# Mutating a minibinder against an actinomycete hydrolase

The target is a cytosine/adenosine deaminase-related metal-dependent hydrolase from Actinomycetes.

Target sequence: MDGKPITITLSADQALVLSDWLERLEADTALRRVVDDPAVWSALHTIGGTLDKSLTLIFSADYTDRLASARERLIEALGGFDPDTGEGSQV

Starting minibinder: SSISAEERLEKLREVEREMKALARIVEESKGRLSKEDILDARDELINKGKEVNKLIKDIDGIDFYNIMREIRKAYRELVELLVKLIKEIYQ

Predicted starting complex, target first:
Amino acid sequence: MDGKPITITLSADQALVLSDWLERLEADTALRRVVDDPAVWSALHTIGGTLDKSLTLIFSADYTDRLASARERLIEALGGFDPDTGEGSQV
Amino acid sequence: SSISAEERLEKLREVEREMKALARIVEESKGRLSKEDILDARDELINKGKEVNKLIKDIDGIDFYNIMREIRKAYRELVELLVKLIKEIYQ
């Protein structure tokens, strides 16, 4: 009946990359159209707003460098996953 | 702070307007700006971002999501302009 909230834990790197992607999702008309369900936008806004409050470095002078480094660490951890094919490099 | 959510939202709208005003000044003055002027504008923009971080701690809802989208857009556009101007000075 009554569902308690679900907590999801992201690393700082994951939070930063997701926050940046959500920013681009909201700004780009073509990307916004992929999310064609208003109910899903409720969750995305909650996630984005929570990340905005948690990630004070969004407005830092070194944001771009921090984002690039976070991206590189996450991609390395995935072993070269290619989102266009859904395949990761097998080593 | 003890200020209400509506007051925080209004202050966020003021910050957005201030970021856009700074961008207009920089754009209208490009070609006449010294390196020091450009770095000062960057520092002012970063300080406005710090003000945003303080204001958003205790607000939520659709008006918050909307103003944050506009603030992030204004911030990114001005950062891109300032980076371009720095590169042009050092060419």

Every structure and every effect on binding described here comes from a model's prediction, not from measurement.

## Step 1: Y65E

Y65E is predicted to be severely damaging. Tyr65, on the binder's third helix, lies against target His45 and Gly49, and with glutamate there the binder can no longer be placed with confidence. A glycine leaves the helix surface exposed, which probably suits a flat ring much better than a carboxylate that prefers water.

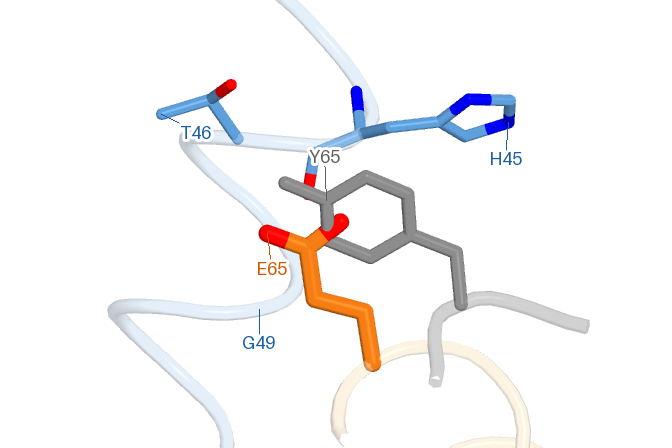
Y65E, with the old side chain in gray, the new one in orange, and target His45, Thr46 and Gly49 in blue. The close-ups each come from a single predicted structure, whose polar contacts are dashed; a bond that most other predictions lack is treated as absent in the text.

## Step 2: N53Q + V79N

With N53Q + V79N, computed binding goes up, and this design becomes the parent. On binder helix 2, Gln53 keeps the asparagine's hydrogen bond to the backbone of target Thr56, but its packing moves from Thr56 to Phe59. On helix 3, Val79 has no steady partner, whereas Asn79 rests on target Ala61 and hydrogen-bonds to its backbone. Binder Arg76 gives up its bond to the target's Ile58 backbone. Either mutation, or both, could account for the gain.

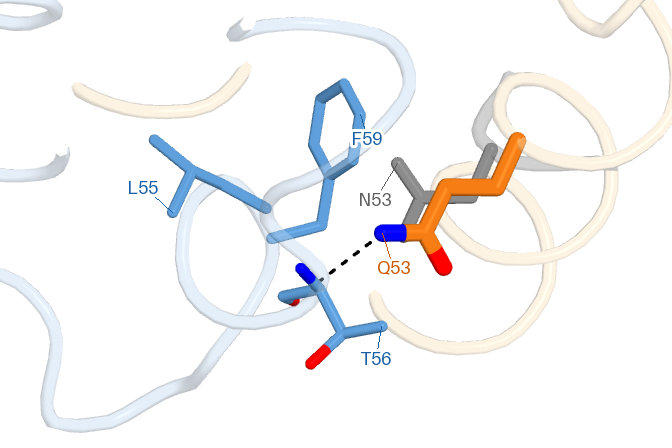
N53Q beside target Leu55, Thr56 and Phe59.

## Step 3: Y65Q

Y65Q is computed to be unfavorable. Like the parent's tyrosine, glutamine sits against target His45, and it even adds a hydrogen bond to that residue's backbone. Since a neutral replacement also loses, charge is unlikely to be the whole explanation for step 1. The broad ring itself seems to matter.

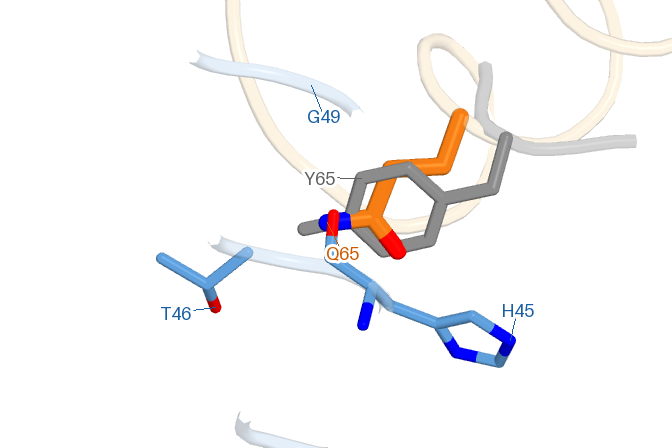
Y65Q with target His45, Thr46 and Gly49.

## Step 4: R69H + V83N

The pair R69H + V83N is predicted to be advantageous, and both mutations are carried forward. Binder Arg69 forms a salt bridge with target Glu26; His69 instead hydrogen-bonds to Glu23 and lies against Glu26 and Ala27. Further along helix 3, Val83 only grazes target Ala61, while Asn83 bonds to its backbone.

Binder Asn79 also picks up the backbone of target Ser60, and binder Arg72 and Arg76 lose their salt bridges to Glu23. Well-placed hydrogen bonds may outweigh those charge pairs, though the two mutations cannot be credited separately.

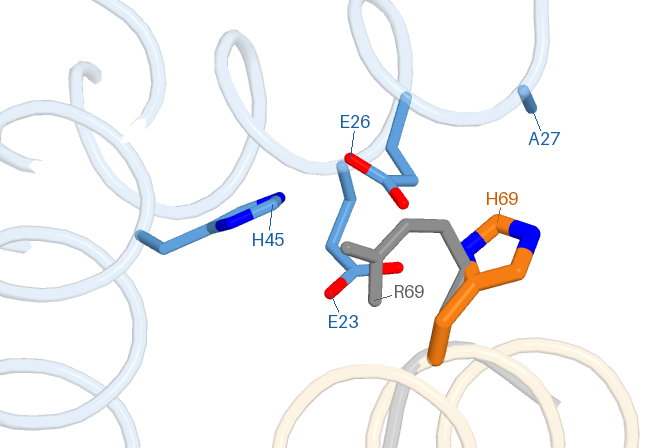
R69H among target Glu23, Glu26, Ala27 and His45.

## Step 5: K57S + Y75V

Computed binding goes down with K57S + Y75V. Binder position 57 hardly reaches target Lys53, as lysine or as serine. Val75 still touches target Phe59 but lacks the tyrosine's hydrogen bond to its backbone. Binder Met68 also comes off Phe59, and Gln53 and Asn79 lose their bonds to the target backbone at Thr56 and Ala61. Removing the large ring is the likelier cause, although it is not tested alone.

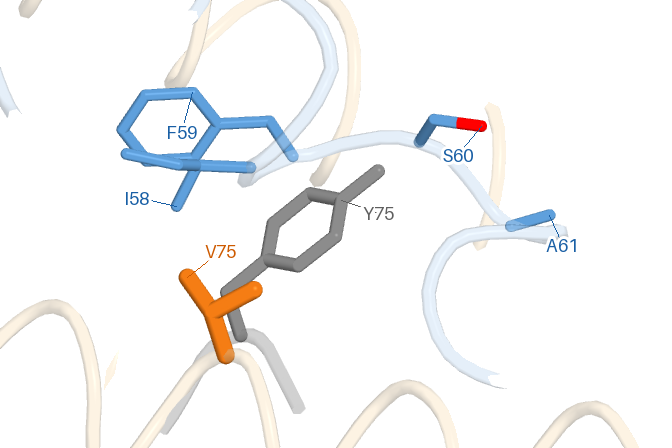
Y75V next to target Ile58, Phe59, Ser60 and Ala61.

## Step 6: N66G + N83H

N66G + N83H is computed to be strongly unfavorable. Binder Asn66 only brushes target Glu26, and Gly66 has no lasting contact. Neither does His83, so the asparagine's bond to the target's Ala61 backbone is gone, as is the bond from binder Asn79 to Ser60. Glycine may destabilize helix 3, and histidine may fit poorly where a small amide reaches the backbone.

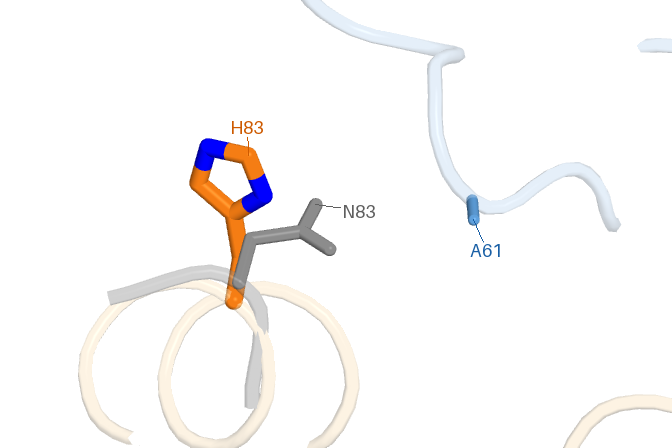
N83H and target Ala61.

## Step 7: I56L + N83Q

Though chemically conservative, I56L + N83Q is predicted to be damaging. Ile56 on binder helix 2 covers target Asp52 and Lys53, while leucine keeps only Lys53. Gln83 loses the backbone hydrogen bond and scarcely meets target Ala61. A new contact between binder Arg72 and target Phe59 does not make up the difference. Branching at 56, length at 83, or both appear to matter.

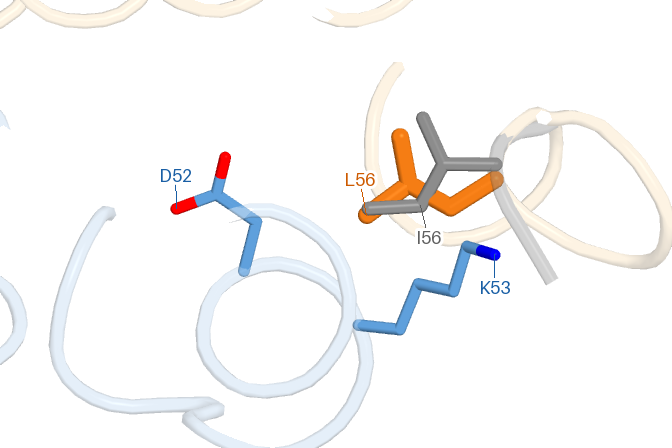
I56L alongside target Asp52 and Lys53.

## Step 8: Q53R + R72G

Q53R + R72G sends computed binding sharply down, leaving no reliable model of the complex. In the parent, binder Arg72 hydrogen-bonds to target Ser19 and Tyr63, lies along Glu23 and Ile58, and forms a salt bridge with Asp52. Glycine can do none of this and is a poor helix former. That is a plausible cause, but replacing Gln53, which engages target Thr56 and Phe59, may contribute.

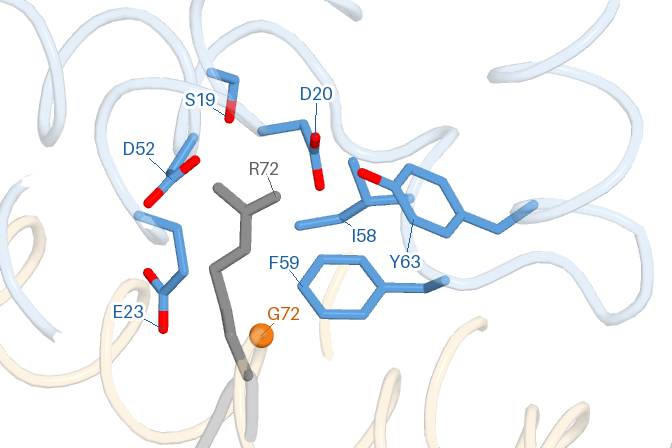
R72G with target Ser19, Asp20, Glu23, Asp52, Ile58, Phe59 and Tyr63.

## Step 9: K57I

K57I is predicted to be tolerated, with essentially no change, and the parent keeps its lysine. Both side chains make only glancing contact with target Lys53, as expected at the rim of an interface. Binder Gln53 gains a hydrogen bond to the backbone of target Leu55, without evident benefit.

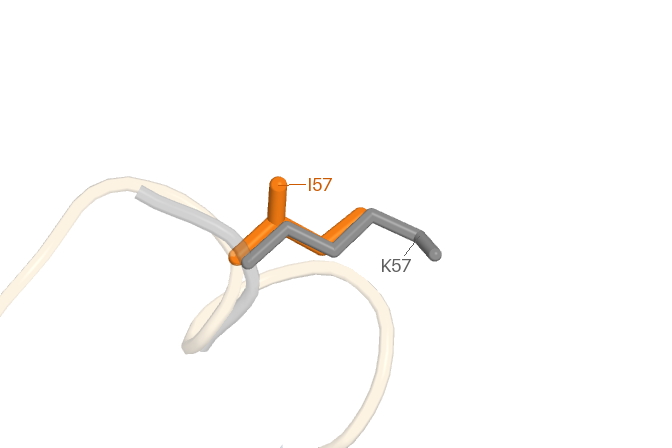
K57I, with no target residue near enough to be drawn.

## Step 10: R72Y

On its own, R72Y is computed to be highly unfavorable. Tyrosine keeps the packing against target Glu23 and Ile58 and the hydrogen bond to Tyr63, which it now also leans on, and it bonds to Asp20 in place of Ser19. What it cannot supply is the salt bridge to Asp52. Binder Met68 also leaves target Phe59, and Asn79 loses its bond to Ser60. This acidic patch seems to need a positive charge as well as bulk.

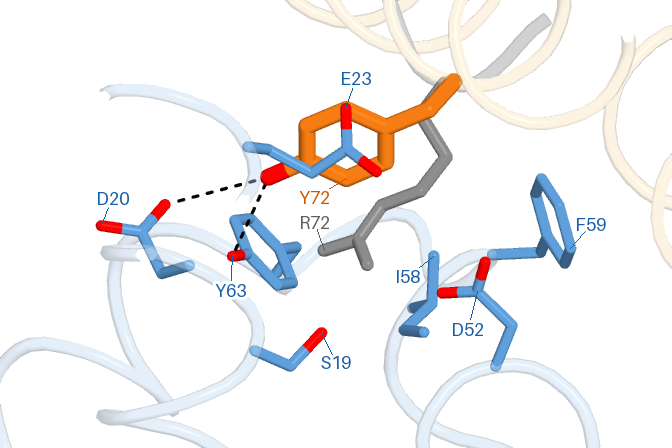
R72Y amid target Ser19, Asp20, Glu23, Asp52 and Tyr63.

## Step 11: I71Y + Y75N

Together, I71Y + Y75N lower computed binding. Binder position 71 touches target Phe59 as either residue. Asn75 bonds to the backbone of target Ile58, but gives up both the packing and the hydrogen bond at Phe59. Binder Arg42 and Ile46 settle against target Ala61 without rescuing the design. As in step 5, the missing ring at 75 is a reasonable suspect, though extra bulk at 71 could also cost something.

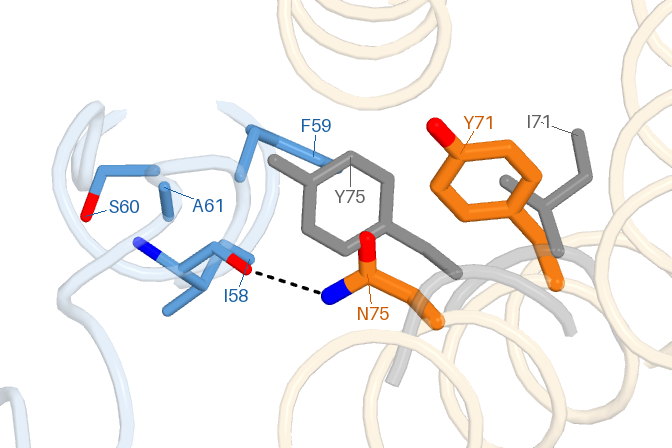
I71Y and Y75N by target Ile58, Phe59, Ser60 and Ala61.

## Step 12: M68R

M68R is predicted to be very damaging. Binder Met68 spans target Asp52 and Phe59. Arginine forms a salt bridge with Asp52 and reaches Gly48, but abandons Phe59. Around it, binder Phe64 comes away from target Gly49 and Lys53, and His69 from Glu26. The new charge pair apparently cannot pay for the lost packing, perhaps because Arg72 already serves that aspartate.

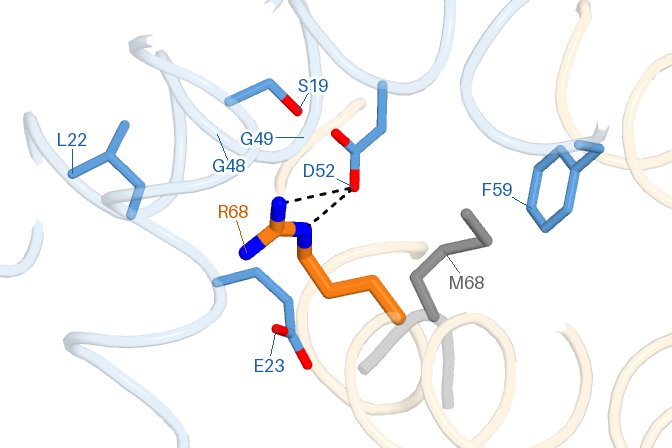
M68R with target residues including Gly48, Gly49, Asp52 and Phe59.

## Step 13: V52F

Computed binding falls steeply with V52F. Both side chains contact target Phe59 from binder helix 2, but the neighbors rearrange. Binder Gln53 shifts its hydrogen bond from the backbone of target Thr56 to that of Asp52, and Phe64 loses target Gly49 and Lys53. Despite new packing on target Thr56 and Ala61, the ring probably acts as a wedge in a space sized for valine.

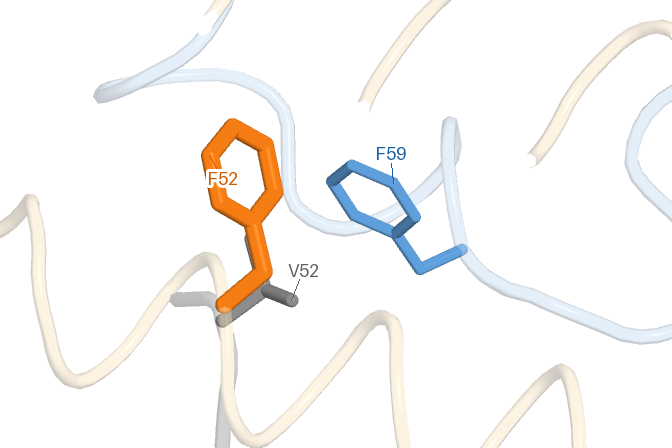
V52F and target Phe59.

## Step 14: R72N + R76K

R72N + R76K is computed to be unfavorable by a wide margin. Binder Asn72 hydrogen-bonds to target Glu23 and Asp52, but the salt bridge is gone, along with the contacts to Ser19, Ile58 and Tyr63. Lys76 retains the arginine's salt bridge to target Asp20 and adds packing and a hydrogen bond at Tyr63. The contacts therefore point to the short, neutral residue at 72 as the likelier problem.

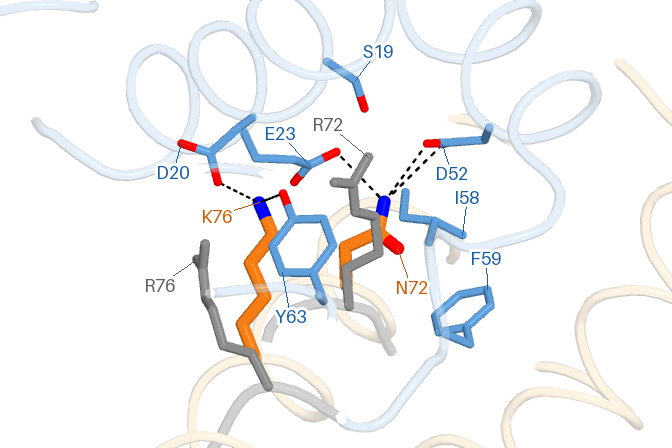
R72N and R76K near target Ser19, Asp20, Glu23, Asp52 and Tyr63.

## Step 15: D60W + R72S

With D60W + R72S, computed binding goes down drastically, and no dependable binding geometry emerges. In the parent, Asp60 sits in a binder loop and just skims target Lys53, while Arg72 links target Ser19, Asp52 and Tyr63. Serine is presumably too short for that role and lacks the charge. This agrees with the other replacements at 72, although the tryptophan's share is unknown.

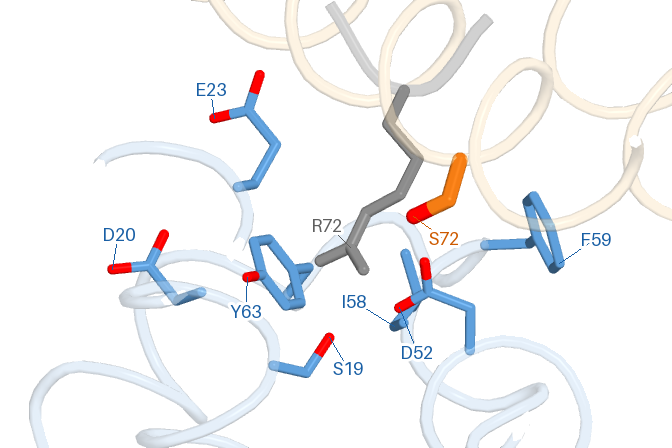
R72S shown with target Ser19, Glu23, Asp52, Ile58 and Tyr63.

## Step 16: Y75F

Y75F is predicted to be advantageous and is kept. Removing the hydroxyl costs the hydrogen bond to the backbone of target Phe59, yet the ring stays against that residue and now also meets Ser60. Binder Ile46 gains contact with target Ser60 and Ala61, and Gln53 adds a bond to the Leu55 backbone. The ring thus seems to be the useful part of tyrosine, and without the hydroxyl the target loop may sit more snugly.

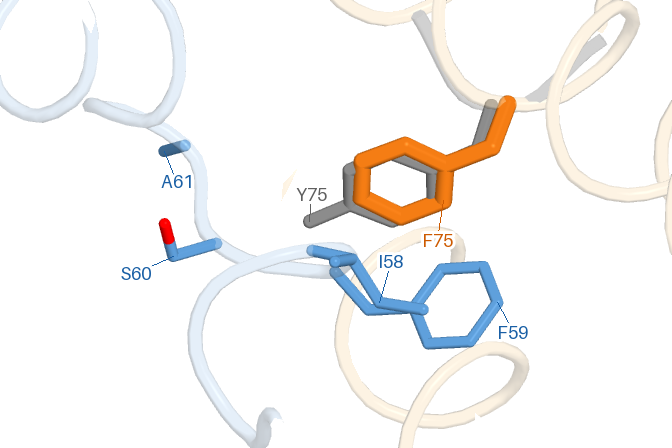
Y75F beside target Ile58, Phe59, Ser60 and Ala61.

## The final design

The best design carries N53Q + R69H + Y75F + V79N + N83 in place of Val83 (V83N). Its computed binding is far better than that of the start, and its interface is predicted with confidence.

Final sequence: SSISAEERLEKLREVEREMKALARIVEESKGRLSKEDILDARDELINKGKEVQKLIKDIDGIDFYNIMHEIRKAFRELNELLNKLIKEIYQ

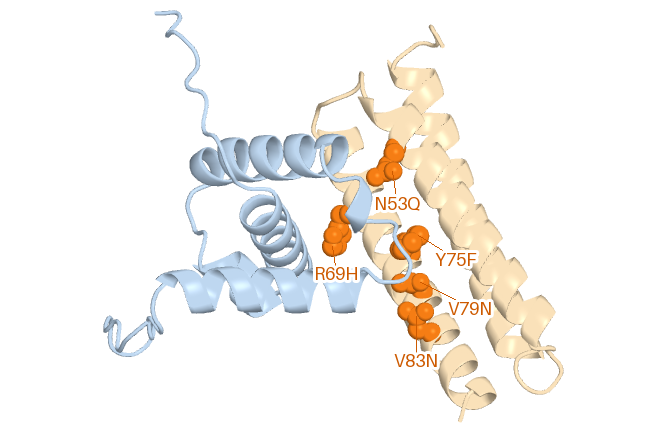
The final complex, with the target in pale blue, the binder in pale orange, and side chains that differ from the start as orange spheres.

## What this target wants from a binder

The predictions favor a close-fitting, largely hydrophobic collar around target Phe59, built from binder Val52, Met68, Ile71 and Phe75. Position 52 does better small, 68 uncharged, and 75 as an aromatic ring without a hydroxyl. Along the neighboring target helix, binder Ile56, Phe64 and Tyr65 cover His45, Gly49, Asp52 and Lys53, with the ring at 65 preferred to either polar replacement.

They also favor arginine at binder position 72, long enough to reach target Ser19 and Tyr63 while pairing with Asp52. Every design lacking it is computed to bind far worse. Nearby, binder His69 and Arg76 meet target Glu23 and Asp20. The backbone of the target loop from Leu55 to Ala61 appears to suit amides, here Gln53, Asn79 and Asn83, although none of these is tested alone.

The changes to avoid, by these predictions, are bulk at binder position 52, arginine at 68, removal of the ring at 65 or probably at 75, and replacement of Arg72. An added hydrogen bond or salt bridge is no assurance of better computed binding when it displaces a side chain that already fits.